Scientist: Which surface of the target does this minibinder cover?

Colleague: A mostly helical patch, with neighbouring loops, on aspartate racemase from Alkaliphilus serpentinus. Every structure and outcome here reflects a model's prediction, not a laboratory measurement.

Scientist: The target sequence is: MCFNELKKEINIPILNIIDETIKKVGSNRKITIFATETTFNSGLYQEGLSNSDNQFIFKDSWQERINTIIQMIKETRELYEIGFYWDELIKDAIETDVVDIIIACTDLSVLKNNFSDKVNFIDSSQVLAESVEKEYLKY

The starting binder, 63 residues long, is: NLSEEERKELIIRAVAEAFGGLSIAEEFIVSLIFDELYPYVEGLSEEEQIREFVRIFRGVSPQ

Co-folded model of the target and the binder:
């Protein structure tokens, strides 16, 4: 592969994706985030969401469950078995009255999101793909 | 000749081969990018399409 190409390069910084994902959230929403522990502990999503009368909801036990789901995804391609644990996590979030679940981990994005009639999903992987399209259409 | 879904699978495999394999999450990202971009590249030859998606994925892949 030749690195000296005159064609446009696609380069999507991770901080832009966080900002663009946060922009999908409205105002006065009860929100949670399912992400890697590193992403969650960075505080960048929580800080960005605090400016619009949004209420961030997260139970301490959820991060360990998320971490386990992520590890299972990395260890197997048999996603059906993982879906049960994912569904249980989503149901628990719905019981806290969140209306938006941000999915901010590419590994988690491969899972099917049931219960979309009860809660809205905002997936950073979809935001990434949309950002790639936007960059592709620039000259 | 190929359906859009068959074309998507061909592109995912070609990108995976170019990168020495992809995780399931990486394959899913290629799939999402395909869905957004295919209308703009569907007129290119198969070889050109593969080259474009390999180039695009390199730009979103950190390594």
């Amino acid at each position: 592969m030749c690195f000296n190409e005159l064609k446009k390069e696609i380069n999507i910084p991770i901080l832009n994706i966080i900002d663009e994902t946060i922009k999908k959230v409205g105002s006065n929403r009860k929100i949670t985030i399912f992400a890697t522990e590193t992403t969650f502990n960075s505080g960048l999503y929580q800080e960005g969401l605090s400016n619009s009368d949004n209420q961030f909801i997260f139970k301490d036990s959820w991060q360990e469950r998320i971490n386990t789901i992520i590890q299972m995804i990395k260890e197997t391609r048999e996603l059906y078995e993982i879906g049960f644990y994912w569904d249980e996590l989503i149901k628990d979030a719905i019981e806290t009255d969140v209306v938006d679940i941000i999915i901010a981990c590419t590994d988690l994005s491969v899972l099917k999101n049931n219960f979309s009639d009860k809660v809205n999903f905002i997936d950073s992987s979809q935001v990434l793909a949309e950002s790639v399209e936007k960059e592709y259409l620039k000259y | 000749n190929l359906s859009e879904e068959e074309r998507k699978e061909l592109i995912i495999r070609a990108v995976a081969e170019a990168f020495g394999g992809l995780s399931i999450a990486e394959e899913f990202i290629v799939s999402l990018i395909f869905d957004e971009l295919y209308p703009y590249v569907e007129g290119l030859s198969e070889e050109e399409q593969i080259r474009e998606f390999v180039r695009i994925f390199r730009g979103v892949s950190p390594q």

We begin by mutating the binder's second helix: isoleucine 24 to leucine, isoleucine 29 to methionine and glutamate 36 to valine. What happens?

Colleague: The design ranks better and becomes the current lead. Leu24 adds target Val110 to its contacts, and Met29 adds target Ala129. Val36 gives up a hydrogen bond to target Gln126 but removes a negative charge beside target Glu130 and Glu133. Less repulsion may help, though the pose shifts and no mutation is isolated.

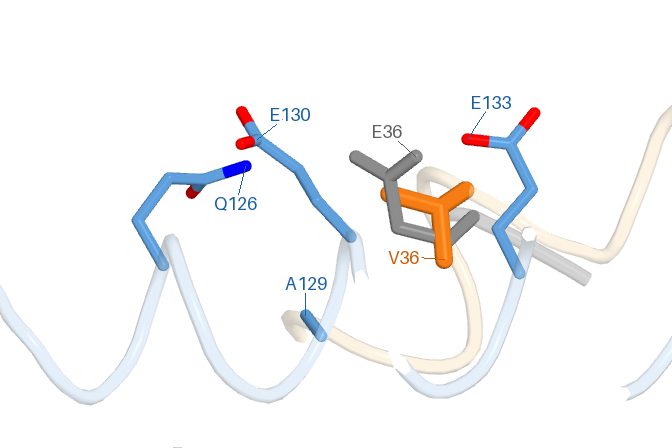
Glutamate 36 to valine, old side chain gray and new orange, with target Gln126, Ala129, Glu130 and Glu133 in blue. These views use one predicted model apiece and draw its polar contacts as dashes; the description keeps to bonds found in a majority of the models.

Scientist: What about glutamate 27 to asparagine, leucine 37 to glutamine and tyrosine 40 to isoleucine?

Colleague: Predicted binding is far weaker, with no reliable pose. In the lead, Glu27 forms a salt bridge with target Arg77, Leu37 rests against target Tyr136, and Tyr40 hydrogen-bonds to target Glu133. The replacements plausibly undermine each interaction.

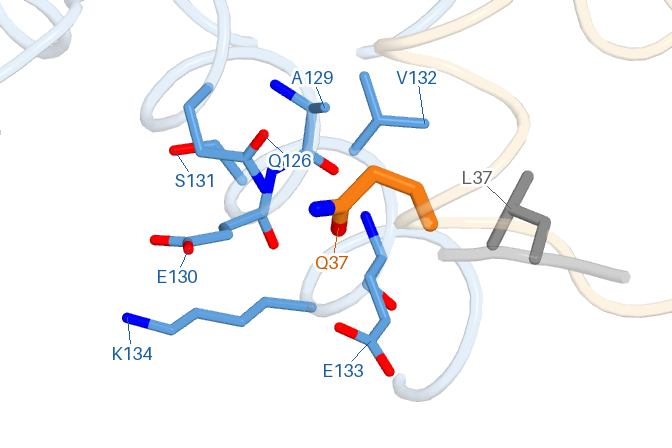
Leucine 37 to glutamine, overlaid on the earlier pose near target Ala129, Val132 and Glu133.

Scientist: And phenylalanine 28 to tryptophan, leucine 37 to tyrosine and proline 62 to leucine?

Colleague: That ranks far worse. Trp28 gains a hydrogen bond to the backbone of target Ser109, but Tyr37 only grazes target Glu133 and Tyr136, where leucine packed. The pose shifts, and binder Glu52 loses its hydrogen bond to that tyrosine, so disruption there may be responsible. Position 62 has no stable contact either way.

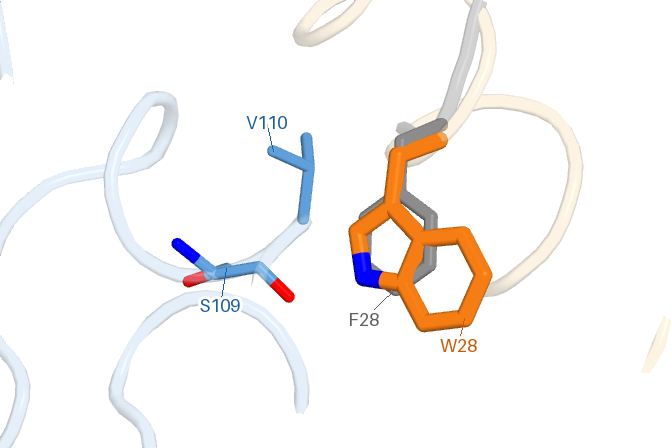
Phenylalanine 28 to tryptophan, beside target Ser109 and Val110.

Scientist: How do valine 41 to phenylalanine, glutamate 52 to arginine and isoleucine 56 to valine fare?

Colleague: They are predicted to be very damaging. Phe41 and Arg52 still reach target Tyr136, but the shorter Val56, in the third helix, no longer does. That loss and a shifted pose may contribute.

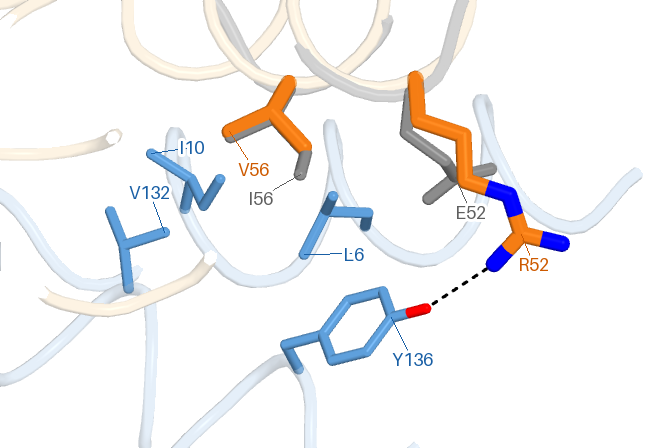
Isoleucine 56 to valine and glutamate 52 to arginine, with target Ile10, Val132 and Tyr136.

Scientist: This round has leucine 22 to phenylalanine, serine 23 to glutamate and valine 36 to glutamate.

Colleague: It ranks far worse, and its placement is uncertain. The lead's loop meets target Arg77 through the backbone of Leu22. Altering that loop could matter, as could returning a negative charge beside target Glu130 and Glu133.

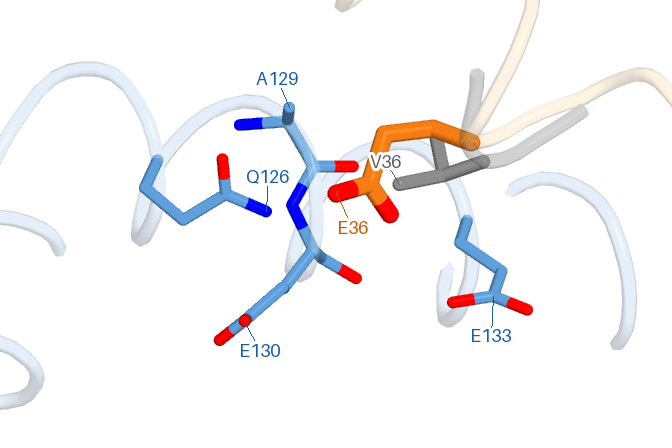
Valine 36 to glutamate, overlaid on the earlier pose near target Glu130 and Glu133.

Scientist: What of glutamate 27 to aspartate, phenylalanine 28 to leucine and leucine 37 to valine?

Colleague: This is expected to be a much weaker binder, without a dependable pose. Each replacement is smaller, so despite similar chemistry they may fall short of their respective target partners, Arg77, Val110 and Tyr136.

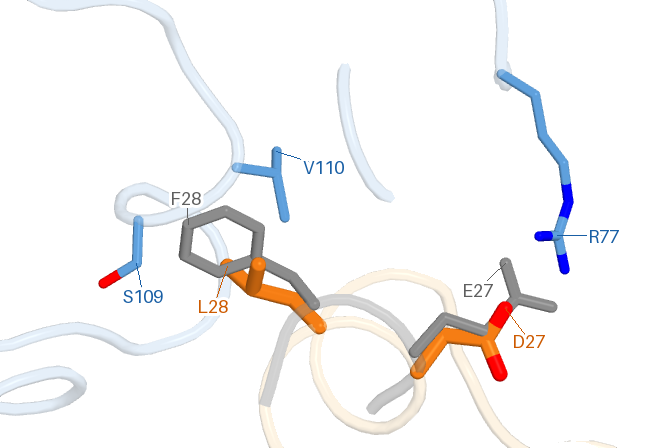
Phenylalanine 28 to leucine and glutamate 27 to aspartate, with target Arg77, Ser109 and Val110.

Scientist: Then leucine 22 to glutamine, alanine 25 to tyrosine and tyrosine 40 to arginine?

Colleague: The set is predicted to be severely damaging, leaving the pose unresolved. Binder Ala25 sits against target Thr106 and Asp107, where a ring may not fit. Arg40 could in principle pair with target Glu133, but sacrifices the ring lying against target Leu137.

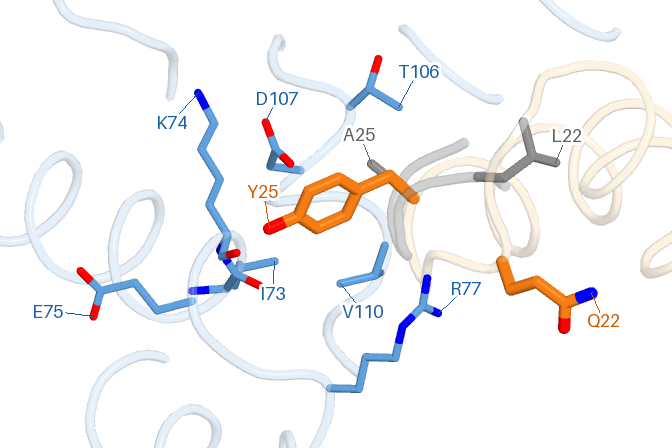
Alanine 25 to tyrosine and leucine 22 to glutamine, overlaid on the earlier pose near target Arg77, Thr106 and Asp107.

Scientist: What does isoleucine 56 to arginine do alone?

Colleague: Predicted binding is far weaker, and no convincing pose emerges. Binder Ile56 lies against target Tyr136, and a long, charged side chain probably substitutes poorly for that hydrophobic packing.

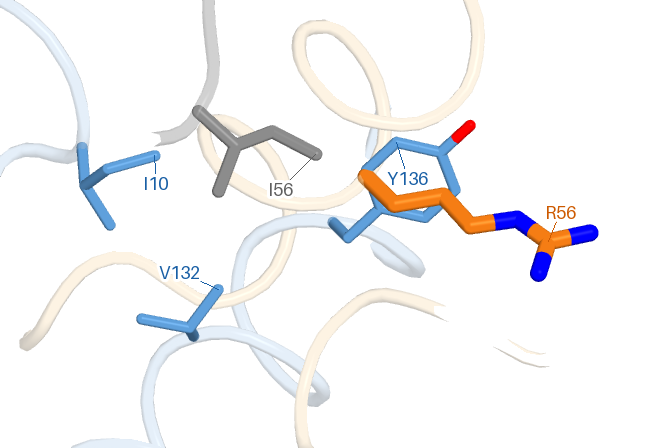
Isoleucine 56 to arginine, overlaid on the earlier pose near target Ile10, Val132 and Tyr136.

Scientist: And leucine 24 to tyrosine?

Colleague: It ranks worse. Tyr24 touches target Arg77, Leu79 and Val110, just as leucine does. The pose shifts, but the contacts don't explain the decline.

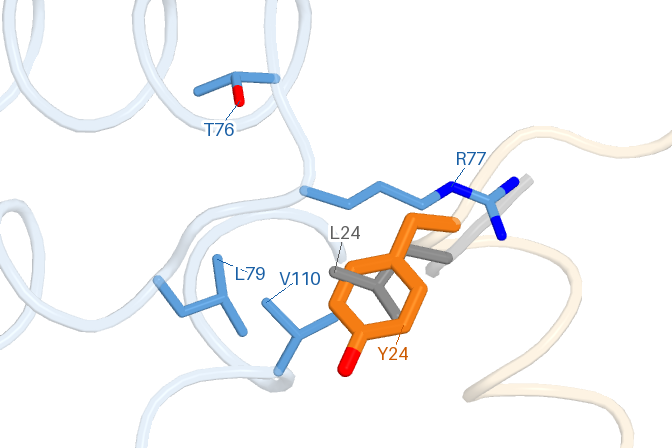
Leucine 24 to tyrosine, with target Arg77, Leu79 and Val110.

Scientist: Next come serine 23 to tyrosine, alanine 25 to methionine and phenylalanine 28 to valine.

Colleague: Together they rank far worse, with no trustworthy placement. Met25 may crowd target Thr106 and Asp107, while Val28 offers less surface to target Ser109 and Val110.

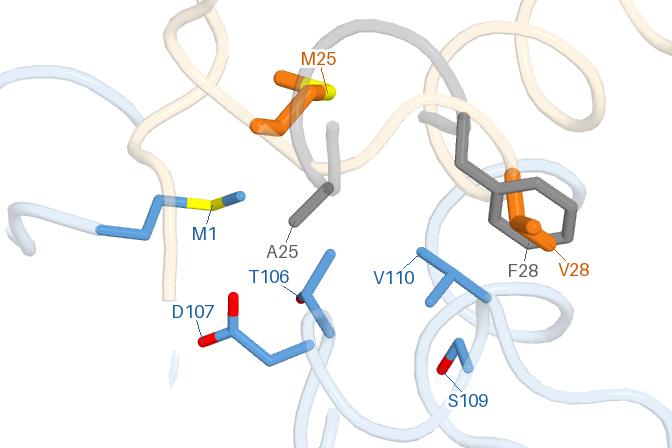
Alanine 25 to methionine and phenylalanine 28 to valine, overlaid on the earlier pose near target Thr106, Asp107, Ser109 and Val110.

Scientist: How about serine 23 to glycine, leucine 37 to arginine and tyrosine 40 to glutamate?

Colleague: A much weaker binder is expected, its pose unsettled. Charges replace side chains that pack around target Glu133, Tyr136 and Leu137, and binder Glu40 might also repel that glutamate.

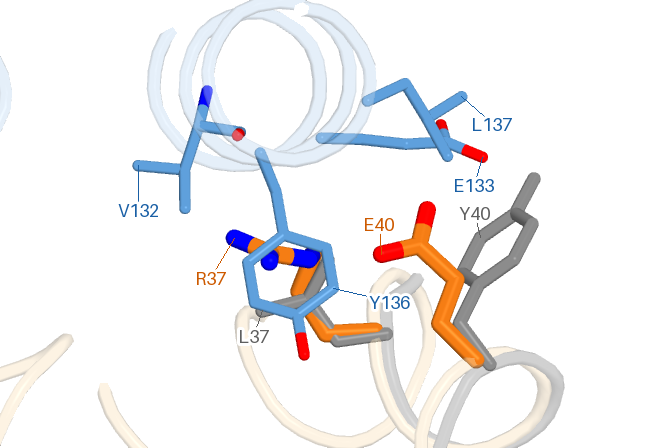
Tyrosine 40 to glutamate and leucine 37 to arginine, overlaid on the earlier pose near target Glu133, Tyr136 and Leu137.

Scientist: What follows from phenylalanine 28 to asparagine?

Colleague: It is predicted to be advantageous and joins the current lead. Asn28 keeps contact with target Val110 and trades packing on target Ser109 for a hydrogen bond to its backbone. A compact amide apparently suits this polar spot. Elsewhere, binder Ile33 regains target Ala129 and Val132.

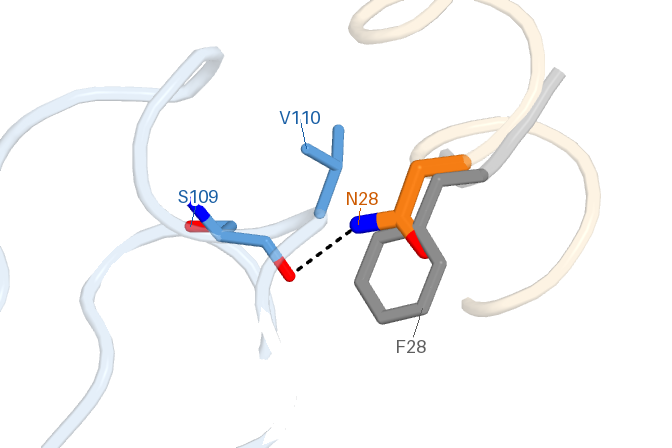
Phenylalanine 28 to asparagine, beside target Ser109 and Val110.

Scientist: Now leucine 22 to tyrosine, leucine 24 to glycine and leucine 44 to serine?

Colleague: That ranks far worse than the new lead and cannot be placed reliably. Gly24 removes the side chain touching target Arg77, Leu79 and Val110. Binder Leu44 has no lasting target contact, though replacing it could affect the fold.

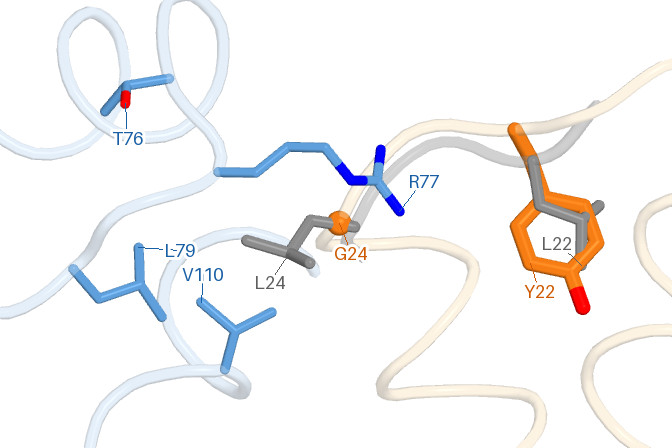
Leucine 24 to glycine and leucine 22 to tyrosine, overlaid on the earlier pose near target Arg77, Leu79 and Val110.

Scientist: And alanine 25 to serine, methionine 29 to glycine and leucine 32 to phenylalanine?

Colleague: Predicted binding is much weaker, with no clear pose. The lead's Met29 covers target Ser125 and Leu128, and its Leu32 also meets that serine. Glycine may leave a gap and loosen the helix, while phenylalanine may crowd the site.

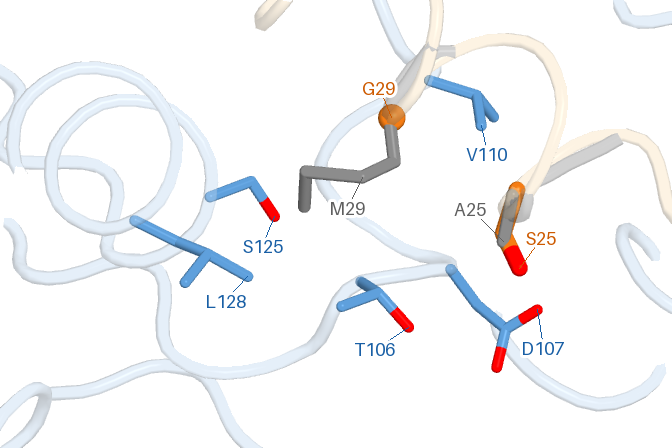
Alanine 25 to serine and methionine 29 to glycine, overlaid on the earlier pose near target Thr106, Asp107, Ser125 and Leu128.

Scientist: Take leucine 24 to phenylalanine, alanine 25 to threonine and leucine 37 to glutamate.

Colleague: They are predicted to be highly damaging, and the pose is doubtful. Possible causes include extra bulk near target Thr106 and Val110, and an acid where leucine lay against target Glu133.

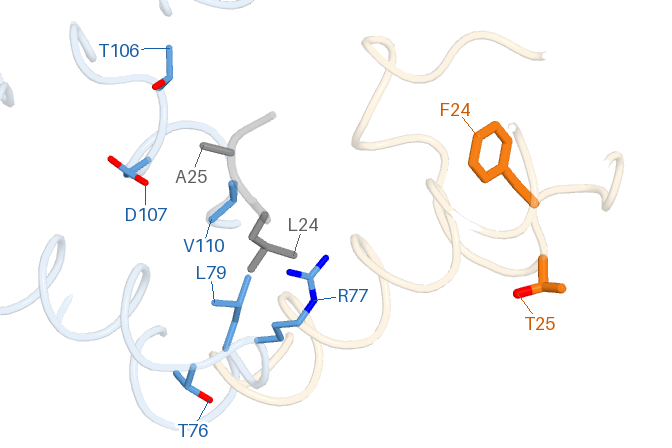
Leucine 24 to phenylalanine and alanine 25 to threonine, overlaid on the earlier pose near target Arg77, Thr106 and Val110.

Scientist: What about leucine 24 to lysine, asparagine 28 to phenylalanine and leucine 37 to tyrosine?

Colleague: This round ranks far worse, again without a credible pose. Lys24 may repel target Arg77, Phe28 cannot make asparagine's hydrogen bond to target Ser109, and Tyr37 may fit poorly beside target Tyr136.

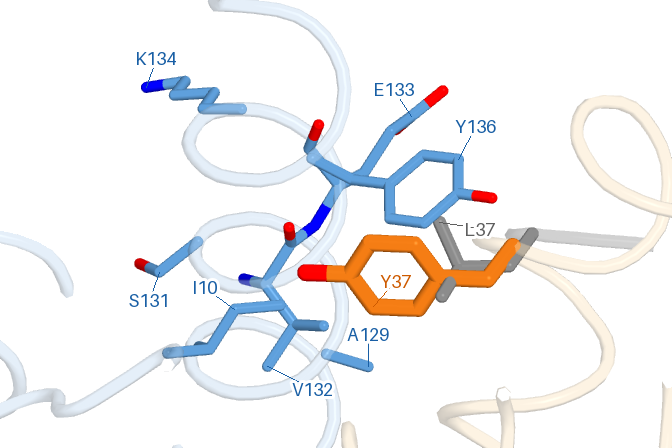
Leucine 37 to tyrosine, overlaid on the earlier pose near target Val132, Glu133 and Tyr136.

Scientist: And alanine 25 to glycine, serine 61 to proline and proline 62 to leucine?

Colleague: This is expected to be a stronger binder and becomes the current lead. Gly25 only brushes target Thr106 and Asp107, and Leu62 scarcely reaches that threonine. But where Ser61 had no stable contact, Pro61 settles against target Ile12, Ile14 and Leu128. Binder Gly59 also gains a backbone hydrogen bond with target Ile12. Anchoring the tail on this hydrophobic patch is a plausible explanation, though the mutations aren't separated.

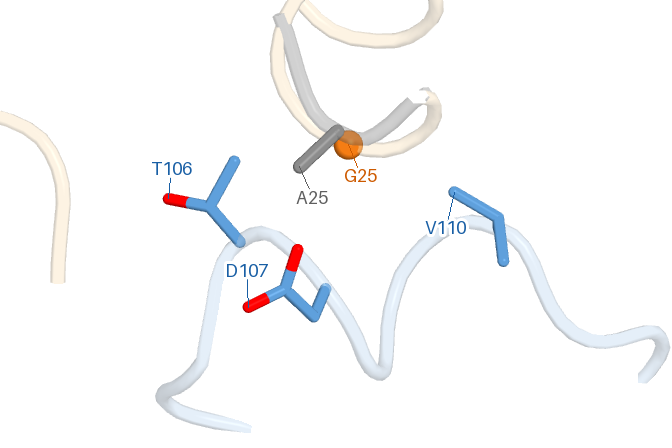
Alanine 25 to glycine, with target Thr106, Asp107 and Val110.

Scientist: How do glutamate 27 to alanine, isoleucine 33 to leucine and valine 36 to tyrosine compare?

Colleague: They are predicted to be tolerated, ranking about the same, so the lead is unchanged. Ala27 loses the salt bridge to target Arg77, while Leu33 adds target Ala129 and Tyr36 hydrogen-bonds to target Gln126 and Glu130. Gains and losses may cancel.

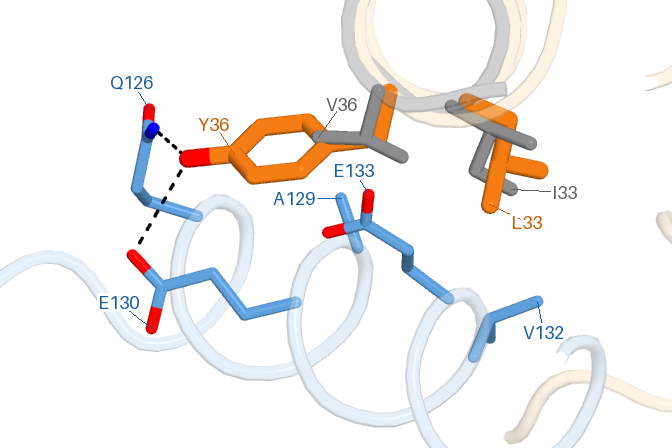
Valine 36 to tyrosine and isoleucine 33 to leucine, with target Gln126, Ala129, Glu130 and Val132.

Scientist: What of leucine 22 to lysine, isoleucine 33 to valine and glutamate 52 to valine?

Colleague: Predicted binding is far weaker, with no secure placement. Val52 cannot keep glutamate's salt bridge to target Lys7 or its hydrogen bond to target Tyr136. Val33 may fall short of target Val132, and Lys22 may repel target Arg77.

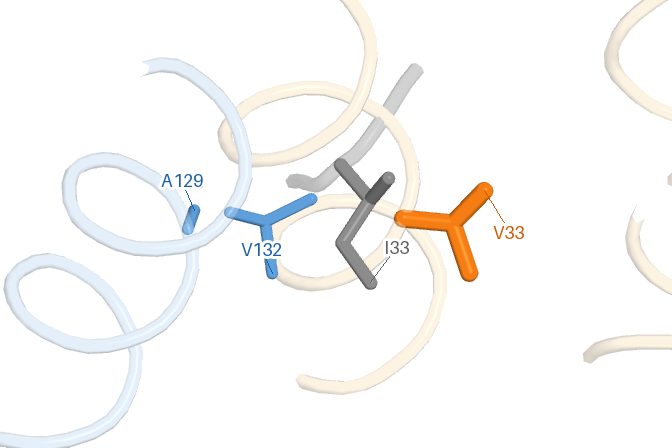
Isoleucine 33 to valine, overlaid on the earlier pose near target Ala129 and Val132.

Scientist: Which design is best overall?

Colleague: The one from round seventeen, carrying Leu24, Gly25, Asn28, Met29, Val36, Pro61 and Leu62. It ranks far better than the start and has a confidently predicted interface. Its sequence is: NLSEEERKELIIRAVAEAFGGLSLGEENMVSLIFDVLYPYVEGLSEEEQIREFVRIFRGVPLQ

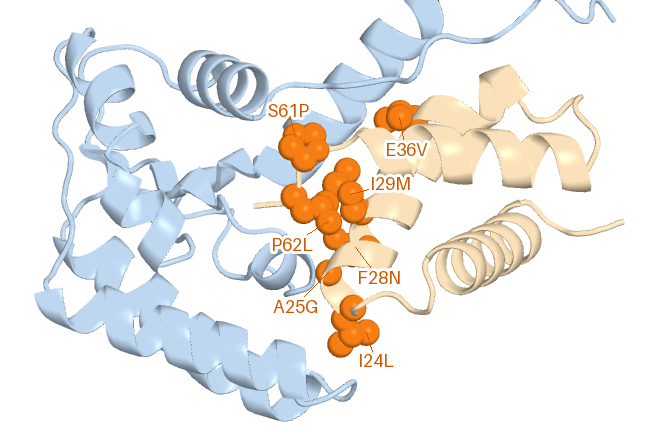
The whole final complex, target pale blue and binder pale orange, with side chains that differ from the start as orange spheres.

Scientist: So what does this target want from a binder?

Colleague: The predictions favor hydrophobic side chains along the target helix from Ser125 to Leu137, supplied by binder Met29, Leu32, Ile33, Leu37, Tyr40, Val41 and Ile56. Around these, they favor leucine at binder position 24, a tiny residue at 25, a compact amide at 28, an uncharged residue at 36, glutamate at 52 facing target Lys7 and Tyr136, and proline at 61 against target Ile12 and Ile14. Binder Glu27 pairs with target Arg77, but seems replaceable alongside other changes.

They disfavor arginine at 56 and tyrosine at 24, each seen alone. Bulk at 25, charge at 37 or 40, and glycine at 24 or 29 also look worth avoiding, although those lessons, like most of the preferences, rest on grouped mutations.